# Designing a nanobody against a bacterial RES domain protein

The target is a RES domain-containing protein from bacteria. The site on it combines a helical stretch rich in nonpolar residues with neighbouring loops and a segment near the C-terminus.

Target sequence: MRTAWRIATDTPTYTADDPSGTGARITGGRWNRKGTPMVYAASSIALACLETLVHIGAGGLPLNRYLVRIDIPDDVWEAAGRLTAATAPIGWDAVPAGKVSLDAGEDWVAAGRSALLLVPSIVVPEEWNVLVNPAHAEAGRLGWGKVRRWVYDARYGGM

The binder is a nanobody (VHH) of 121 residues, with three variable loops, CDR1 to CDR3, on a supporting framework.

Starting sequence: QVQLQESGGGLVQAGGSLRLSCAASGRINSSFIFGWFRQAPGTEREFVAAILWSSGGTYYADSVKGRFTISIDKAKNTVYLQMNSLKPEDTAVYYCAAIDLSGRYGVKIYWGQGTQVTVSS

Structure prediction before any mutation:
């Protein structure tokens, strides 16, 4: 059993641990255009946190975020597609995200090759983000759960 | 409990360099992230750079990418920010932060006192 992680928000229409990929379907992301469901996760809690650090220190921190655990059967993990920084198409790391990474993610989803695609993290390219295709037949074998609230609590630091 | 002590701030000409240090005391574990934030007068505190204690993975704000480098020396429990090609808009108080991910009820953030960096034209 392998584990991936996300830091996500409850909304009026879906919860932080929603497996459907509705959030990314609405907004798009680096690897999906609007309209394509996808779930974005990180290979570690620290990586997930690092990817959200722009919000630390600002007033008005979100109160409805959670650390979400995704439990992955070993055979689903071993069947994952894999891109490394060396094998990913040139331009995958563009800011803002460009055609190259969008096409790669869209093609993977459309082809239905695997439930997971491991891609380089834009933040730490030597580590993986874990993409989930919720429409894939094996996606139903993933376990999803909120582990705890994700609150940046500076009031207690350094006491 | 973790305490942080910044040093290395000062006055520098545009185009110059400074190296900030953040000495951490107390127990550090593999779940810590260290970061630098900055705050200019009349603005909100903003993220500058971060590093994972365990793996050394780094992340930078777009405004400093390519100019600043965060690094760690685990033997000294010290985090550094090498700031090159400084611009007047880099003028701010720079704060070290230690972010402990191991808490059951939340993510604890420890802040240093800040060190002033002033970049003159």
């Amino acid at each position: 059993m392998r584990t991936a992680w996300r830091i996500a928000t409850d909304t009026p229409t879906y919860t932080a641990d929603d497996p459907s990929g509705t959030g990314a379907r609405i907004t798009g992301g680096r690897w999906n255009r609007k309209g394509t469901p996808m779930v974005y996760a990180a290979s570690s809690i620290a990586l997930a946190c690092l990817e959200t650090l722009v919000h630390i220190g600002a007033g008005g921190l979100p109160l409805n975020r959670y650390l979400v655990r995704i439990d992955i059967p070993d055979d689903v993990w071993e069947a994952a597609g894999r891109l490394t920084a060396a094998t990913a198409p040139i331009g995958w790391d563009a800011v803002p995200a460009g055609k190259v990474s969008l096409d790669a993610g869209e093609d993977w989803v459309a082809a239905g090759r695997s439930a997971l695609l491991l891609v380089p993290s834009i933040v730490v390219p030597e580590e993986w983000n874990v993409l989930v295709n919720p429409a894939h037949a094996e996606a139903g074998r993933l376990g999803w759960g909120k582990v705890r609230r994700w609150v940046y609590d500076a009031r207690y630091g350094g006491m | 409990q973790v305490q942080l002590q910044e040093s290395g701030g000062g006055l520098v000409q545009a185009g110059g360099s400074l190296r900030l240090s953040c000495a951490a005391s107390g127990r550090i574990n593999s779940s810590f992230i260290f970061g630098w934030f900055r705050q200019a007068p009349g603005t909100e505190r903003e993220f500058v750079a971060a590093i994972l204690w365990s793996s050394g993975g780094t992340y930078y704000a777009d405004s400093v990418k390519g100019r600043f480098t965060i690094s760690i020396d685990k033997a000294k429990n010290t985090v550094y920010l090498q700031m090159n090609s400084l611009k007047p808009e880099d003028t701010a108080v720079y704060y070290c932060a230690a972010i402990d991910l191991s808490g059951r009820y939340g993510v604890k953030i420890y802040w240093g006192q800040g060190t002033q960096v002033t970049v003159s034209s």

Residues are numbered sequentially along each chain, not by an antibody scheme. All structures here are computed, and each effect comes from comparing predicted interfaces, not from measurement. Every design makes one substitution in the current lead, the best design so far, which at first is the starting sequence.

## The helical face and its borders

What happens when binder Ile33, in CDR1, is changed to Thr?

Prediction: The modelled interface deteriorates sharply. Ile33 rests against Ala46, Cys49 and Leu50 on the target's helix, whereas the Thr design has no reliable placement on the target. Threonine keeps the branched shape but is smaller and carries a hydroxyl, so it probably covers this nonpolar patch poorly.

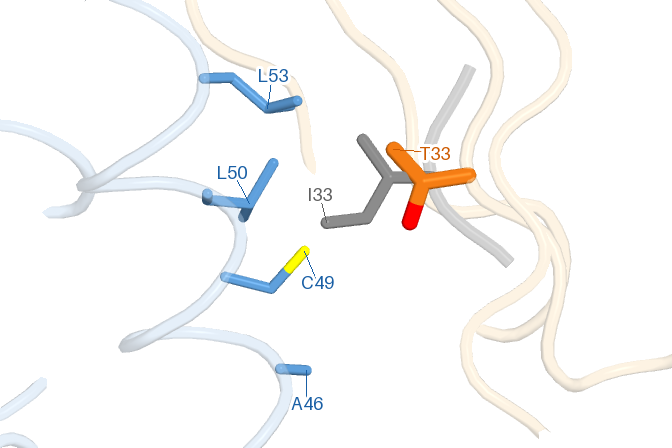
Ile33 to Thr, with the old side chain in gray, the new one in orange, and target Ala46, Cys49, Leu50 and Leu53 in blue. Here and below, any dashes link polar atoms that lie close in one sampled model; a bond that most other predictions lack is treated as absent in the text.

How does the binder respond to Thr58 to Ala, in CDR2?

Prediction: This substitution is predicted to diminish binding. Thr58 only grazes target Val123 and Val124, and Ala makes no lasting contact. Elsewhere, binder Ile99 meets target Leu53, while binder Val107 loses its backbone hydrogen bond with target Asp153. The cost may therefore be indirect, through a shift in how the binder sits.

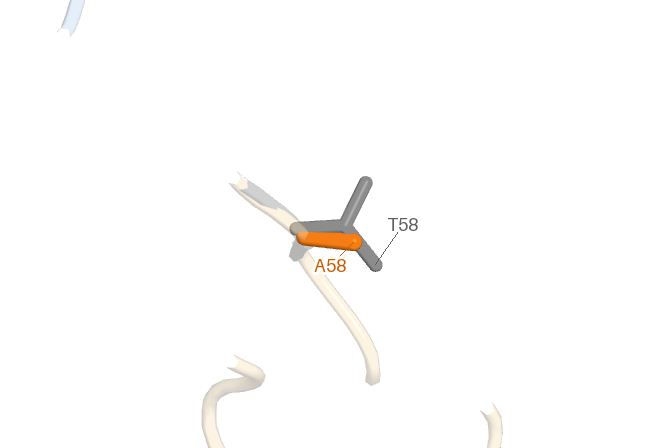
Thr58 to Ala, with the old binder laid onto the new pose and no target residue near enough to draw.

What does Leu52 to Gly do in the binder's CDR2?

Prediction: A large loss of binding is expected. Leu52 lies against target Ala46 and Leu50, and with Gly the binder's position becomes uncertain. Removing the side chain likely uncovers part of the helix and may also loosen the loop.

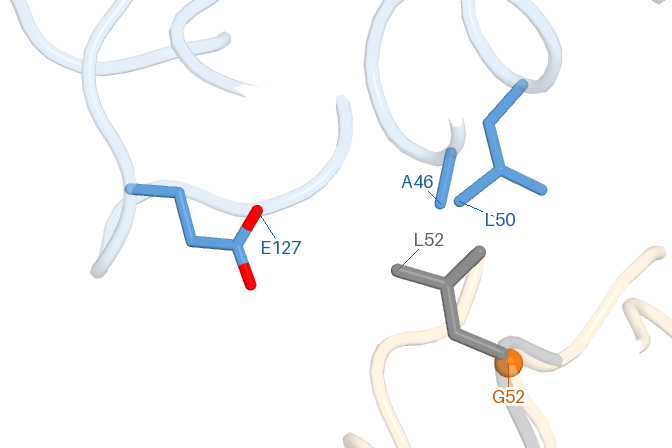
Leu52 to Gly, beside target Ala46, Leu50 and Glu127.

What follows from Val107 to Ala in the binder's CDR3?

Prediction: The modelled interface deteriorates. Val107 nestles against target Trp150 and Tyr152, and its backbone hydrogen-bonds to those of Val151 and Asp153. No dependable pose emerges with Ala. Alanine could form the same backbone bonds, which suggests that valine's bulk, or its preference for an extended backbone, matters here.

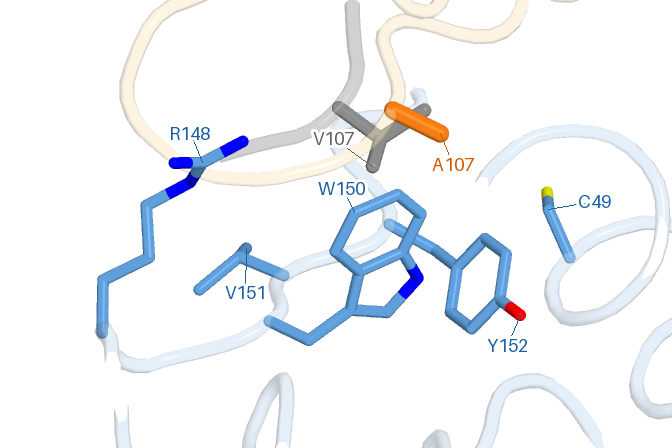
Val107 to Ala, with target Cys49, Arg148, Trp150, Val151 and Tyr152.

How does a charge in the binder's CDR1 fare, with Ile33 to Asp?

Prediction: It is predicted to diminish binding greatly. Where Ile33 covers target Ala46, Cys49 and Leu50, the Asp design settles into no clear arrangement. Burying a carboxylate on a nonpolar surface costs it its surrounding water, a plausible penalty that agrees with the Thr result.

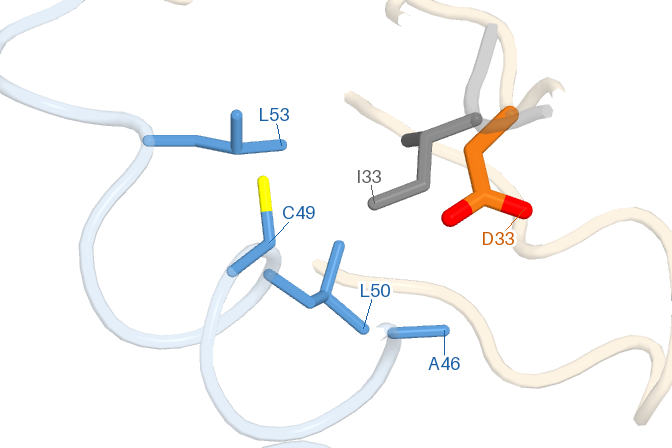
Ile33 to Asp, laid onto the earlier design's pose, near target Ala46, Cys49, Leu50 and Leu53.

What if the binder's CDR2 takes an aromatic ring, with Leu52 to Tyr?

Prediction: The modelled interface deteriorates severely. Leucine's fit against target Ala46 and Leu50 gives way to an uncertain pose. Read alongside Gly, this suggests a space suited to a medium-sized aliphatic side chain, which Tyr may overfill. The starting sequence remains the current lead.

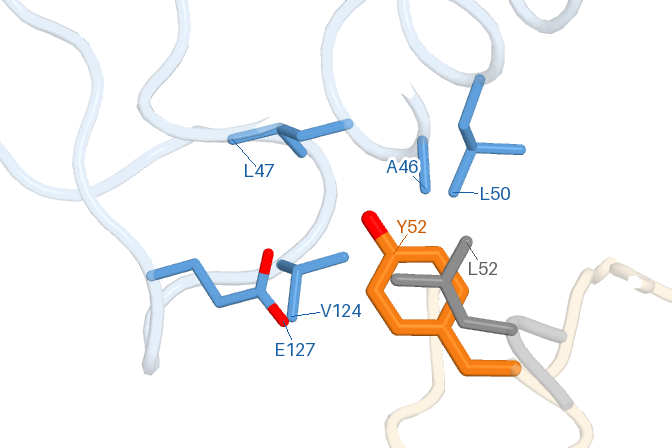
Leu52 to Tyr, among target Ala46, Leu47, Leu50, Val124 and Glu127.

What comes of Tyr59 to Ala, also in the binder's CDR2?

Prediction: The modelled interface improves, and this design becomes the current lead. Ala59 still reaches target Leu50 and Val123, as Tyr did. New contacts join binder Arg45 to target Met159, binder Ile99 to target Leu53, and binder Tyr110 to target Tyr156. The ring seems dispensable, and removing it may let the whole binder settle more closely.

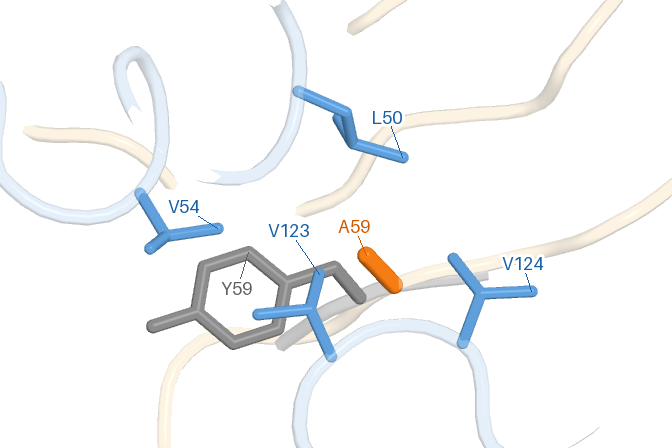
Tyr59 to Ala, with target Leu50, Val54, Val123 and Val124.

With Ala59 in place, what does Ile99 to Phe do in the binder's CDR3?

Prediction: It is predicted to boost binding, so Phe99 joins Ala59 in the current lead. Both Ile and Phe touch target Leu53, and binder Ile109 regains a contact with target Ala154 seen at the start. The broad, flat ring probably covers the leucine more fully.

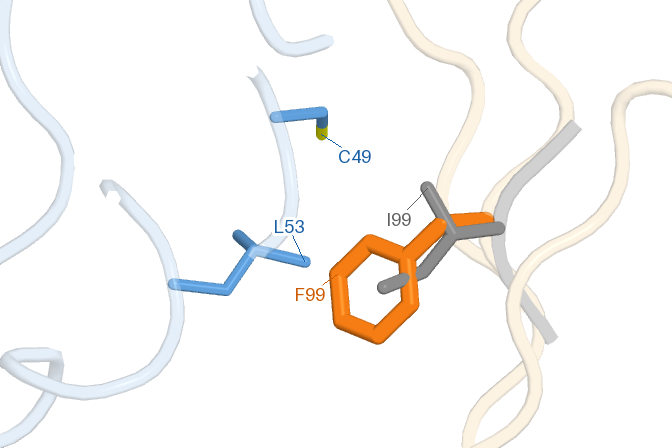
Ile99 to Phe, next to target Cys49 and Leu53.

## CDR1 beside the helix

How does the current lead respond to Ser31 to Asp?

Prediction: The modelled interface is essentially unchanged, and Ser stays. Neither residue keeps a contact with the target. The added charge presumably remains in water, where it costs little and contributes little.

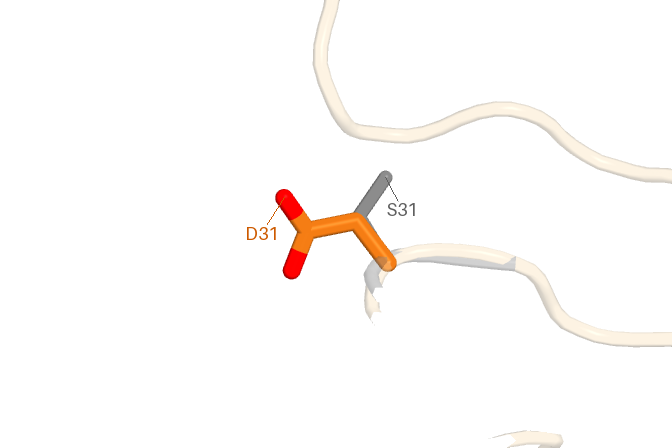
Ser31 to Asp, with no target residue close enough to be shown.

What does Ile33 to Asp do now that the binder carries Ala59 and Phe99?

Prediction: Predicted binding again falls steeply. The Ile contacts with target Ala46, Cys49 and Leu50 give way to an unreliable pose. The gains elsewhere apparently cannot offset a charge facing this part of the helix.

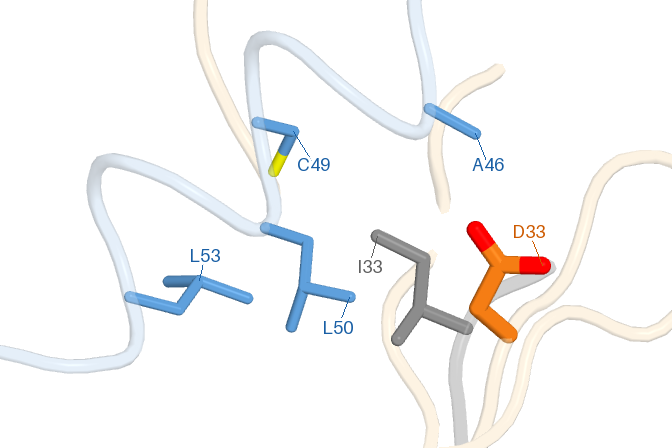
Ile33 to Asp, superimposed on the earlier design's pose, with target Ala46, Cys49, Leu50 and Leu53.

## CDR3 and the target's C-terminal segment

What is the effect of removing a hydroxyl from the binder, with Tyr105 to Phe?

Prediction: Expected binding holds about level, and the substitution is not kept. Tyr105 brushes target Arg148 and Val151, while Phe brushes only Val151. Binder Phe47 gains a backbone hydrogen bond with target Ile56, without a clear net benefit. The hydroxyl appears to matter little at this peripheral position.

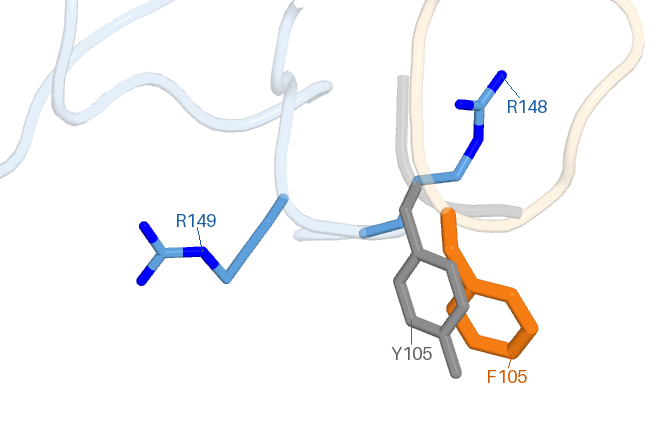
Tyr105 to Phe, near target Arg148 and Arg149.

What about Tyr110 to Leu, at the end of the binder's CDR3?

Prediction: The modelled interface stays much the same, so Tyr remains. Tyr110 leans on target Tyr156, whereas Leu meets the neighbouring Arg155. The backbone of binder Arg104 also gains a hydrogen bond to target Arg148. This looks like an exchange of contacts of similar worth.

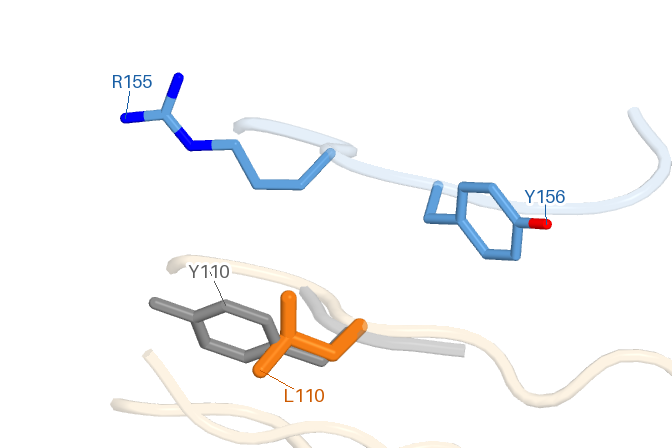
Tyr110 to Leu, beside target Arg155 and Tyr156.

How does Leu101 to Pro affect the binder?

Prediction: The modelled interface improves greatly, and Pro101 is carried forward in the current lead. Leu101 touches target Ile45, Ala46, Cys49 and Trp150. Pro keeps all but Ala46 and restores a backbone hydrogen bond to target Arg148 that the starting design had.

Elsewhere, binder Ile33 reaches target Leu53, binder Ala50 meets target Leu50, and binder Phe47 forms a backbone hydrogen bond with target Ile56. Proline's ring restricts the backbone, so it may hold CDR3 in a fitting shape while its compact size lets the rest of the binder move in.

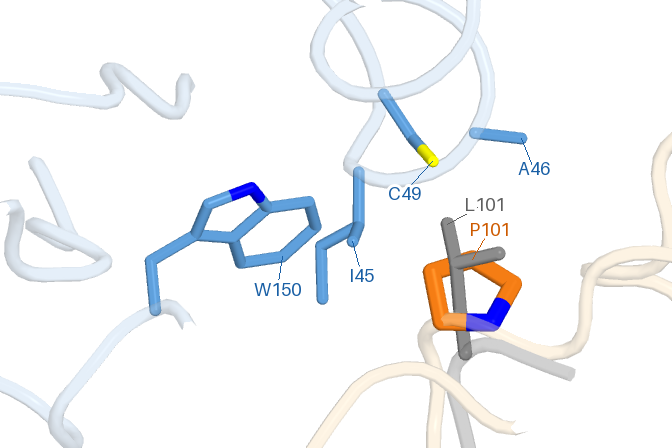
Leu101 to Pro, with target Ile45, Ala46, Cys49 and Trp150.

And what of Gly106 to Pro, further along the same binder loop?

Prediction: This one is predicted to diminish binding strongly. Gly106 only skims target Arg148 and Val151, while Pro presses against Val151, Tyr152 and Asp153. Binder Arg104 gains a backbone hydrogen bond to target Arg148, but binder Phe47 loses its bond with target Ile56. Glycine allows backbone angles that proline cannot adopt, so the added contact may come with strain beside binder Val107.

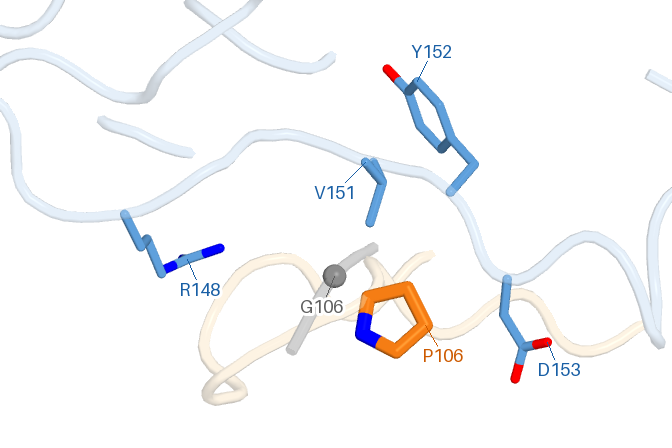
Gly106 to Pro, alongside target Arg148, Val151, Tyr152 and Asp153.

## CDR2 and CDR1 around the helix

What does Leu52 to Pro do in the binder's CDR2?

Prediction: The modelled interface deteriorates markedly. In the current lead, Leu52 touches target Ala46, Leu50 and Glu127, but Pro retains only Leu50. Binder Ser55 loses its hydrogen bond to Glu127, and binder Ile33 and Ala50 part from target Leu53 and Leu50, respectively.

A new backbone hydrogen bond from binder Gly57 to target Glu127, and a contact from binder Phe99 to target Ile56, do not compensate. Like Gly and Tyr, Pro seems unable to reproduce leucine's fit, and it may also distort the loop.

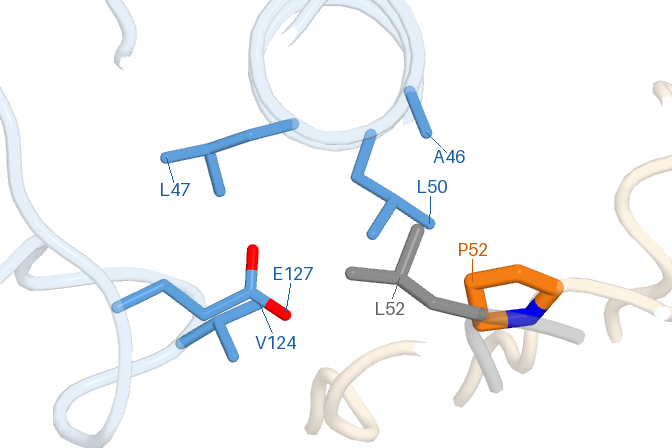
Leu52 to Pro, among target Ala46, Leu47, Leu50, Val124 and Glu127.

How does Ser31 to Trp fare in the binder's CDR1?

Prediction: Binding is predicted to diminish sharply, and Ser stays. Both residues make only glancing contact with target Ala46, and binder Trp111 gains a contact with target Gly157. These contacts do not explain the loss. Since Asp was tolerated here in an earlier design, bulk is one possible cause.

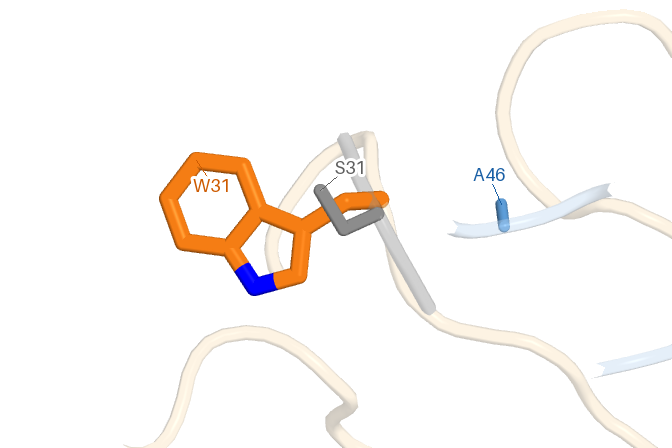
Ser31 to Trp, near target Ala46.

## The whole interface

The best design combines Tyr59 to Ala, Ile99 to Phe and Leu101 to Pro. Its modelled interface is greatly improved over the start and is predicted with confidence.

Final sequence: QVQLQESGGGLVQAGGSLRLSCAASGRINSSFIFGWFRQAPGTEREFVAAILWSSGGTAYADSVKGRFTISIDKAKNTVYLQMNSLKPEDTAVYYCAAFDPSGRYGVKIYWGQGTQVTVSS

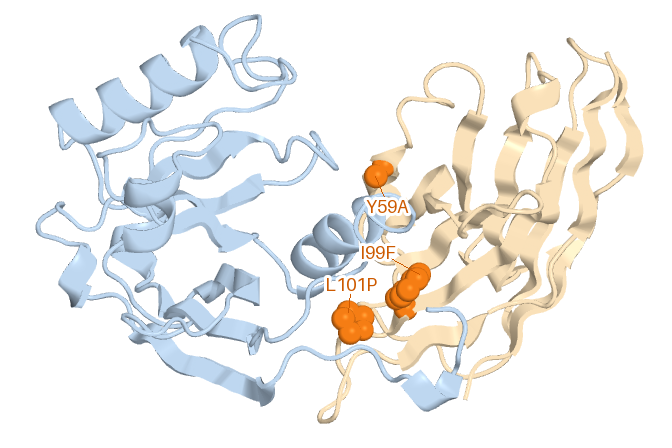
The final complex, with the target in pale blue, the binder in pale orange, and the side chains that differ from the start as orange spheres.

The predictions favor a closely fitted nonpolar surface over the target's helix. Binder Ile33 covers target Ala46, Cys49, Leu50 and Leu53, and binder Leu52 adds a medium-sized aliphatic side chain over Ala46 and Leu50. A small residue suits binder position 59, facing target Leu50 and Val123, while an aromatic ring suits position 99, against target Leu53.

Where the helix meets target Trp150, the predictions favor a compact, rigid Pro at binder position 101 and a branched Val at 107. Backbone hydrogen bonds tie this loop to target Arg148, Val151 and Asp153. On the framework, binder Phe37 and Phe47 meet the region around target Ile56, although no design tests them.

The substitutions to avoid, on these predictions, are polar or charged residues at binder position 33, Gly, Tyr or Pro at 52, Ala at 58 or 107, Pro at 106 and Trp at 31. There is more latitude at the rim, where Asp31, Phe105 and Leu110 in the binder each leave predicted binding about the same.